# Fitting a nanobody to a FYR N-terminal domain-containing protein

The surface covered by this nanobody consists of several strands, their connecting loops and an adjoining stretch of helix, and it mixes nonpolar side chains with charged ones. It belongs to a FYR N-terminal domain-containing protein from Mucorineae, and the sequence used here may represent a single domain.

Target sequence: MDRTVVYDRPAFHNQRYIYPVGYKVKKWYRSMVDPKSDTQYICEILDGGQEPIFRLEADDNPGDVYLGPTPTTVWTIAVRRAFAIRNMDYGHNPVGPDFFGLRKNTIAKMIQDLPNANKCKNYIWQTFKIGTTGKTARGKIFRSEDEKEMN

Starting nanobody: QVQLQESGGGSVQAGGSLKLSCAASGRTLRIVRMGWFRQAPGQDREFVATILIDGTTKYADSVKGRFTISRDNAKNTGYLQMNSLKPEDTAVYYCAANTLSVVVSGDDFDYWGQGTQVTVSS

All structures and changes in binding described here are computed, and none has been confirmed by measurement. Residues are numbered sequentially along each chain, not by an antibody scheme. Each variant is made from, and compared with, the working design, meaning the best design up to that point.

## CDR2 and the target's strands

The first mutation, L52V, shortens a leucine in the binder's second recognition loop, CDR2, that rests against target V65. The takeaway is that predicted binding improves. The valine keeps that contact and adds target L67, while the pose shifts. Binder D54 and T56 gain packing against target R55 and V65, respectively, although CDR3 gives up several contacts. The smaller side chain may let CDR2 settle closer to the strands, and L52V enters the working design.

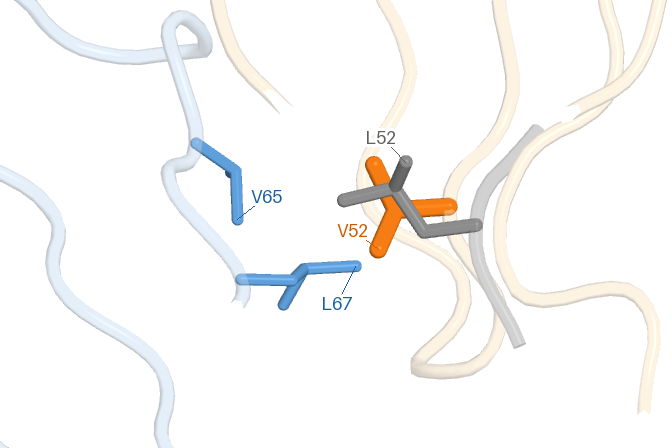
L52V is shown with the old side chain in gray, the new one in orange, and target V65 and L67 in blue. The close-ups each come from a single predicted structure, whose polar contacts are dashed; some don't hold up in repeat predictions, and the text doesn't count them.

T56L replaces a threonine that hydrogen-bonds to target R55 and lies against V65. Predicted binding is greatly diminished by it. No reliable pose emerges, so new contacts cannot be described. Leucine lacks the hydroxyl needed for the hydrogen bond and may also be too bulky, and T56 is retained.

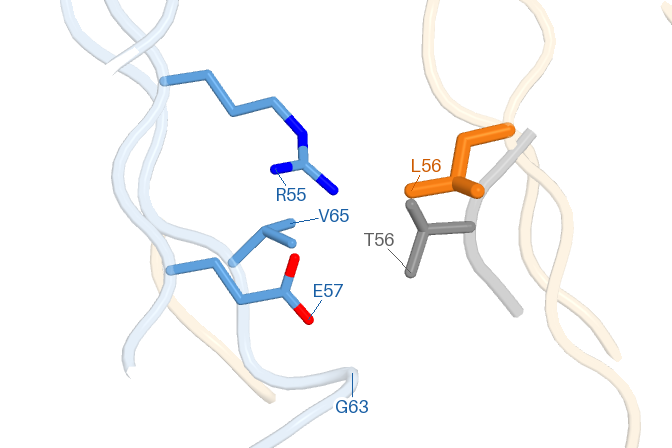
T56L is shown with target R55, E57, G63 and V65.

L100N and V103R together alter CDR3, where L100 contacts target I53, L67, G68 and P69, and V103 meets the target helix at T73 and I77. It would seem that the pair leaves predicted affinity lower. In a different pose, N100 only grazes target P69, while R103 forms a salt bridge with target D64 and touches Y66 but approaches the similarly charged R81. The salt bridge probably fails to repay the lost nonpolar packing, and neither mutation is kept.

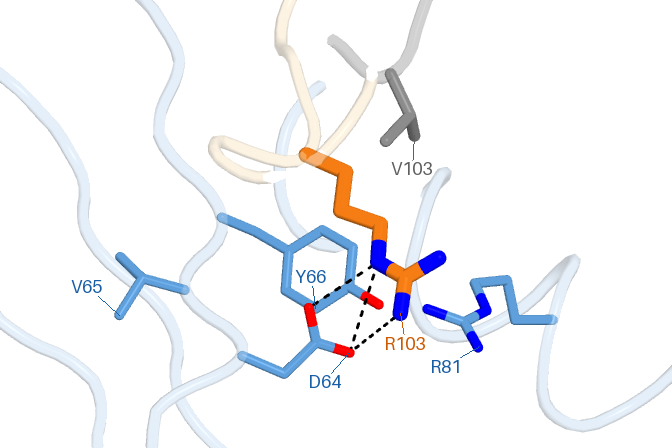
V103R is shown with target D64, V65, Y66 and R81, with the old binder superimposed on the new pose.

R30H is combined with D54Y. In CDR1, R30 hydrogen-bonds to the backbone of target G48, while D54 pairs with target R55 and touches L46, close to the acidic E44. Carrying both mutations, the binder is expected to attach far less firmly. The complex cannot be modelled with confidence. Loss of the salt bridge is a plausible cause, but this variant cannot separate the two mutations, and both are dropped.

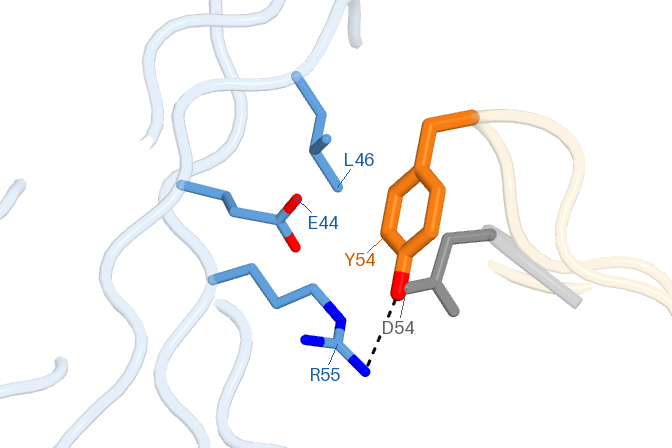
D54Y is shown with target E44, L46 and R55.

## The surface around target V65 and L67

V32I enlarges a CDR1 valine that sits against target I53 and L67. The predicted result is that binding deteriorates. Isoleucine touches the same two residues, but binder L100 loses target L67 and picks up E51, and binder R30 loses target G49. The extra carbon may crowd a patch shared with CDR3, and valine stays.

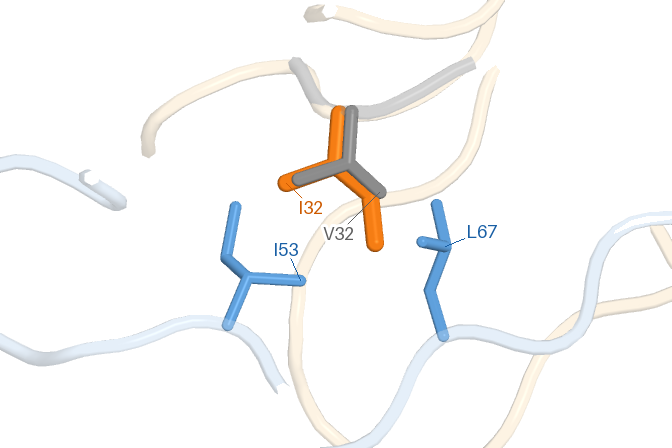
V32I is shown with target I53 and L67.

Here R33M and D110K are examined, at CDR1 and CDR3 positions that make no consistent contact with the target. Modelled binding is enhanced by the pair. M33 now lies across target V65 and L67, whereas K110 still has no stable partner. Salt bridges appear from binder K58 to target D64 and from binder D107 to target R81, and binder V103 reaches target V74. Methionine plausibly suits the nonpolar patch better than arginine, although the charge reversal could contribute indirectly. Both mutations are carried forward.

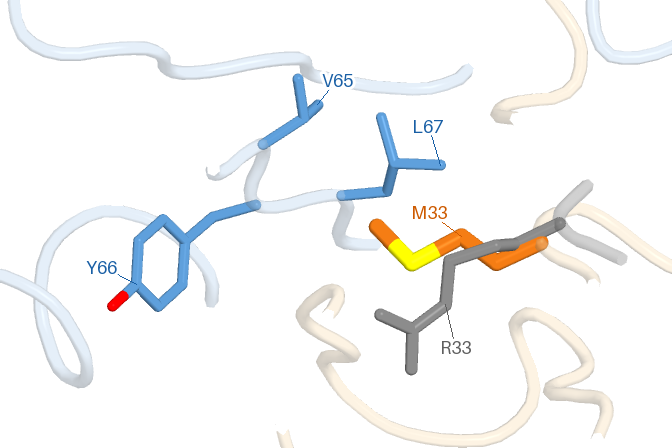
R33M is shown with target V65, Y66 and L67.

T56Y puts an aromatic ring in place of the threonine that hydrogen-bonds to target R55. This appears to leave computed affinity much lower, and no dependable pose is found. Tyrosine has a hydroxyl but holds it much farther from the backbone. Together with T56L, this suggests that the position needs a small polar side chain, and threonine remains.

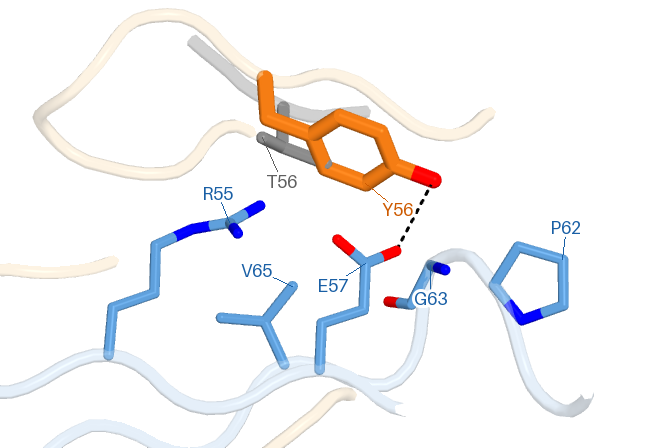
T56Y is shown with target R55, E57, P62, G63 and V65.

V104L and D108L both fall in CDR3. V104 touches target L67 and shares a backbone hydrogen bond with it, while D108 has no regular partner. With the two leucines, the binder is predicted to attach less firmly. L104 merely brushes target I77, L108 makes no lasting contact, and binder L100 gains target E51. Valine favors extended backbones and may support the pairing with target L67 better, though the lost charge could also matter. The pair is set aside.

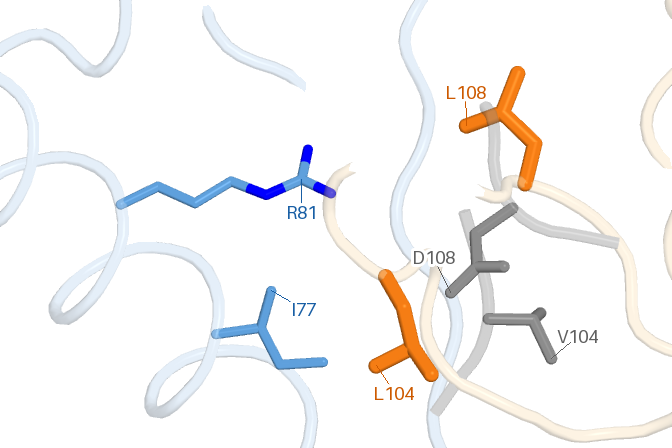
V104L and D108L are shown with target I77 and R81, with the old binder superimposed on the new pose.

M33Q and V52L change two residues that each contact target V65 and L67. The takeaway for this pair is that predicted binding deteriorates sharply. L52 keeps both contacts, but Q33 holds neither. The pose shifts, and binder D54, L100 and V103 lose packing against target R55, L67 and T73, respectively. A polar amide probably suits this patch poorly, and leucine has already fared worse than valine at position 52. Their shares of the loss are unknown, and M33 and V52 stay.

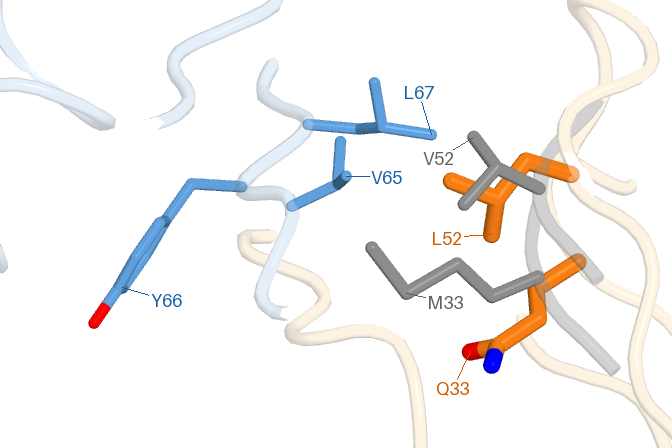
V52L and M33Q are shown with target V65, Y66 and L67.

## Binder L100 and the patch beside target P69

L100A trims the leucine that spans target I53, L67, G68 and P69. Computed binding is diminished by it. Alanine only skims target E51 and P69. Binder I53 also loses its contact with the target's own I53, and binder V103 loses target V74. A methyl group seems too short to cover the patch, and the mutation is not kept.

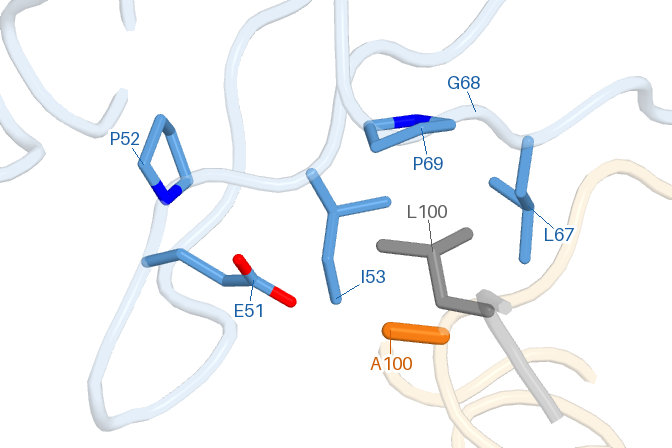
L100A is shown with target E51, I53, L67, G68 and P69.

L100I exchanges the same leucine, with the same contacts, for its isomer. It would seem that this leaves predicted affinity far lower. Isoleucine retains target I53 and P69 but misses L67 and G68. Other losses include the salt bridge from binder D107 to target R81 and the contact of binder V103 with target I77. Branching nearer the backbone may displace CDR3, which would make shape as important as hydrophobicity. Leucine is retained.

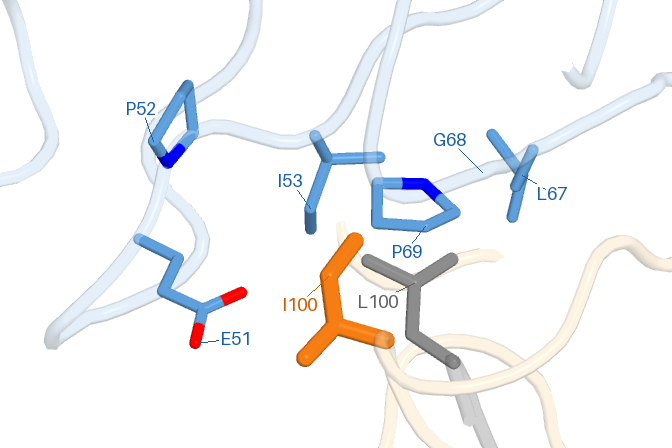
L100I is shown with target I53, L67, G68 and P69.

## The charged margins, the loops and the helix

K58R alters a CDR2 lysine that lies against target G63 and D64 and forms a salt bridge with the latter. Carrying arginine, the binder is expected to attach less firmly. R58 touches only target G63, and the salt bridge to target R81 passes from binder D107 to D108. The charge is conserved, so the broader tip of arginine may simply fit less well beside target D64. The working design keeps lysine.

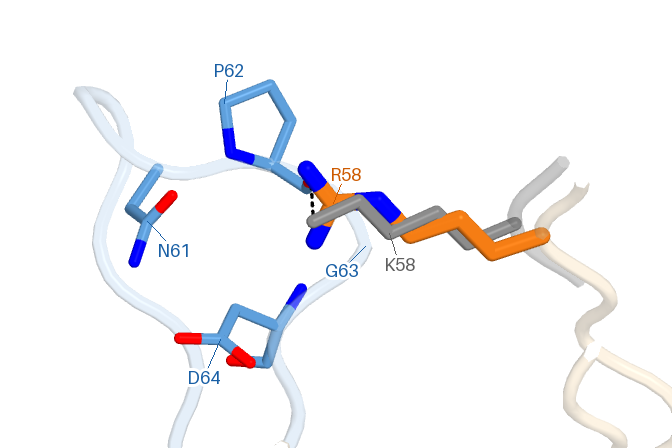
K58R is shown with target N61, P62, G63 and D64.

S105L replaces a small CDR3 residue resting on target Y66. In the prediction, binding deteriorates greatly. Leucine keeps that contact and reaches target I77 and R81, but binder D54, L100 and V103 lose packing against target R55, L67 and V74, respectively. The added bulk may act as a wedge, gaining local contacts at the expense of the wider fit. Serine stays.

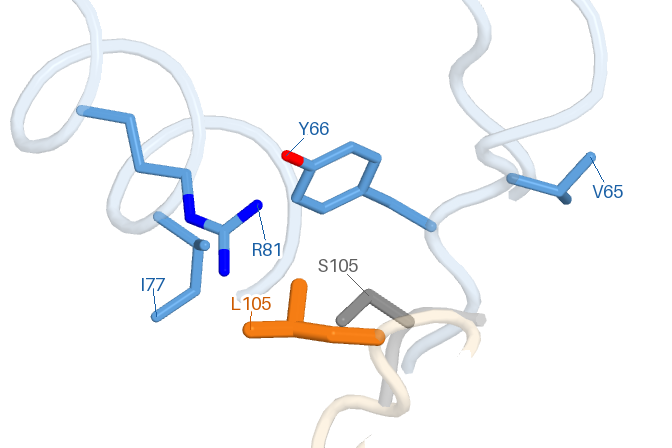
S105L is shown with target V65, Y66, I77 and R81.

Here V102S is examined, at a CDR3 position in only glancing contact with target L67 and P69. Predicted binding is enhanced by it. Serine is similarly peripheral, grazing target L67, G68 and P69, so the contacts do not explain the gain. A small polar residue may be more comfortable where there is little to bury. V102S joins the working design.

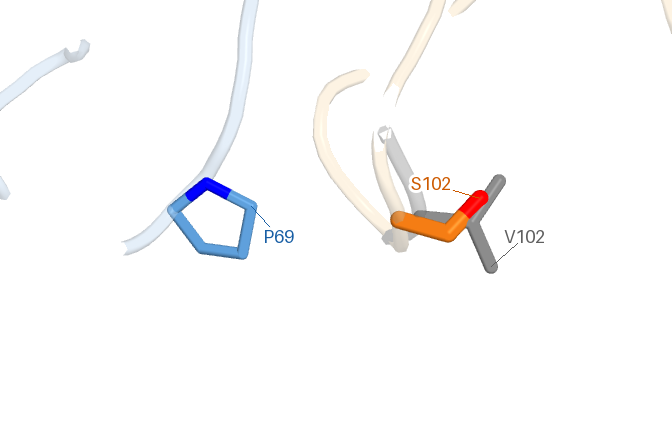
V102S is shown with target P69.

D54Y is next paired with S105N. D54 touches target L46 and forms the salt bridge with R55, while S105 rests on target Y66. The combination appears to leave modelled affinity much lower. Y54 keeps target L46 and hydrogen-bonds to the backbone of D47, but no longer engages R55. N105 still meets target Y66, while binder K58 loses packing against target D64 and binder D107 comes close to that like charge. Poorer charge pairing is a likely explanation, and neither mutation is adopted.

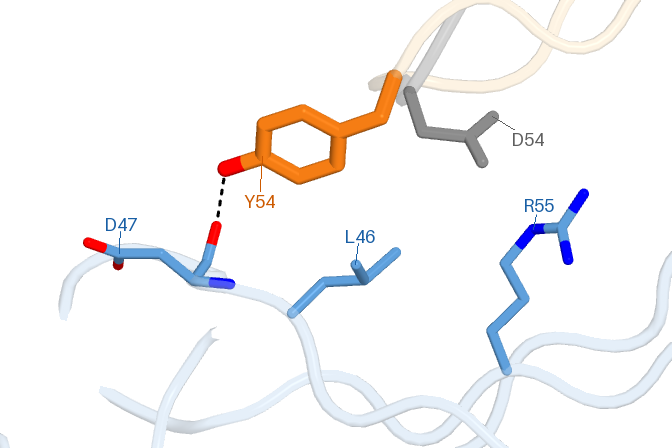
D54Y is shown with target L46, D47 and R55.

Another variant combines D54Y with T57Q, changing the partner of target R55 along with a threonine that hardly reaches target G63. Carrying these, the binder is predicted to attach far less firmly. Y54 again meets target L46 and D47, and Q57 finds no stable contact. Binder T56 loses both its hydrogen bond to target R55 and its contact with V65, and the variant is dropped. Every variant containing D54Y fares much worse, which implicates the lost salt bridge, although the mutation is never tested alone.

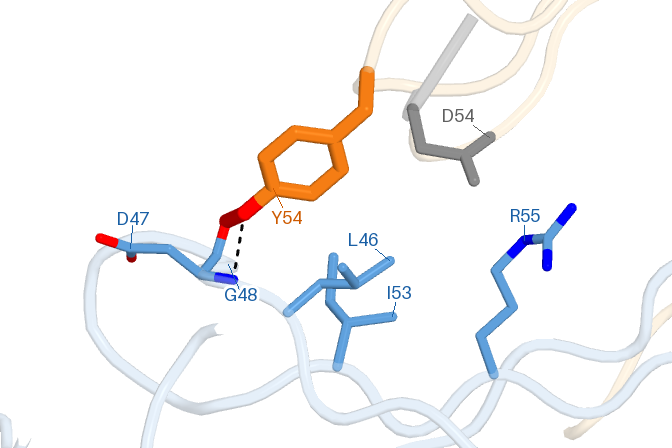
D54Y is shown with target L46, D47, G48, I53 and R55.

R30S shortens the CDR1 arginine that touches target G48 and hydrogen-bonds to its backbone. The takeaway is that predicted binding holds about steady. Serine makes no consistent contact, suggesting that the arginine's interaction at this edge contributes little. With no clear gain, the working design keeps R30.

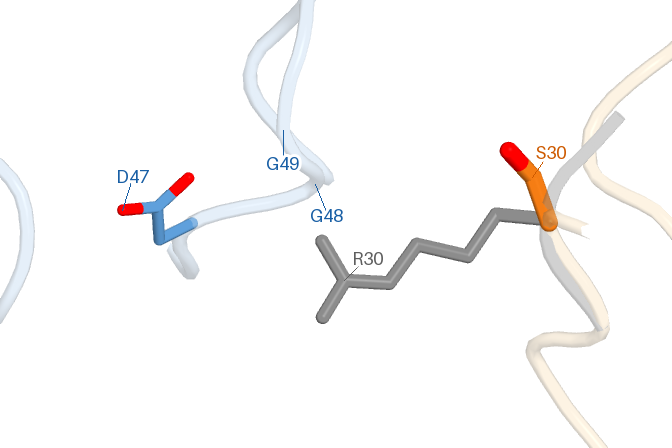
R30S is shown with target D47, G48 and G49.

## The interface as a whole

The best design carries R33M, L52V, V102S and D110K. It is predicted to bind far better than the starting nanobody, and its interface is modelled with moderate confidence.

Final sequence: QVQLQESGGGSVQAGGSLKLSCAASGRTLRIVMMGWFRQAPGQDREFVATIVIDGTTKYADSVKGRFTISRDNAKNTGYLQMNSLKPEDTAVYYCAANTLSSVVSGDDFKYWGQGTQVTVSS

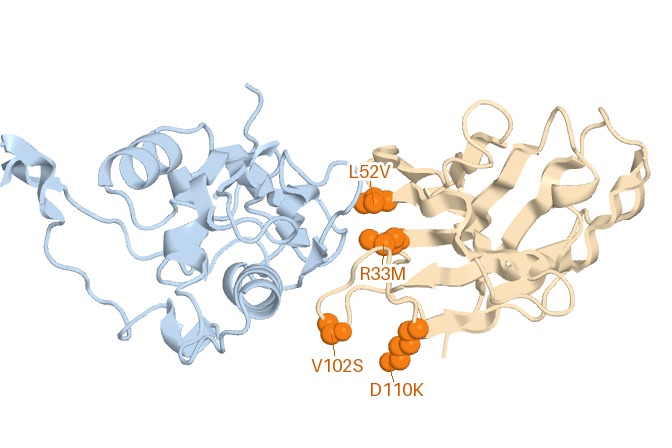
The final complex is shown with the target in pale blue, the binder in pale orange and the side chains that differ from the start as orange spheres.

The predictions favor a closely fitted nonpolar center over target I53, V65 and L67. On the binder, this means compact valines at 32 and 52, leucine at 100 and probably methionine at 33, whose benefit is seen only together with K110. Binder V103 extends the nonpolar contact onto the target helix, while V104 pairs its backbone with target L67.

Around this center, the predictions favor precisely placed polar groups: binder D54 and T56 at target R55, binder K58 at target D64, and binder D107 at target R81. Serine is preferred at binder positions 102 and 105, and position 30 tolerates the loss of its arginine. The changes to avoid are those that add bulk at 32, 56 or 105, shorten or rebranch L100, bring polar groups into the nonpolar center, or break the pairing with target R55. On this surface, even a conservative substitution can lower predicted affinity, and a new contact seems to help only if the rest of the interface still fits.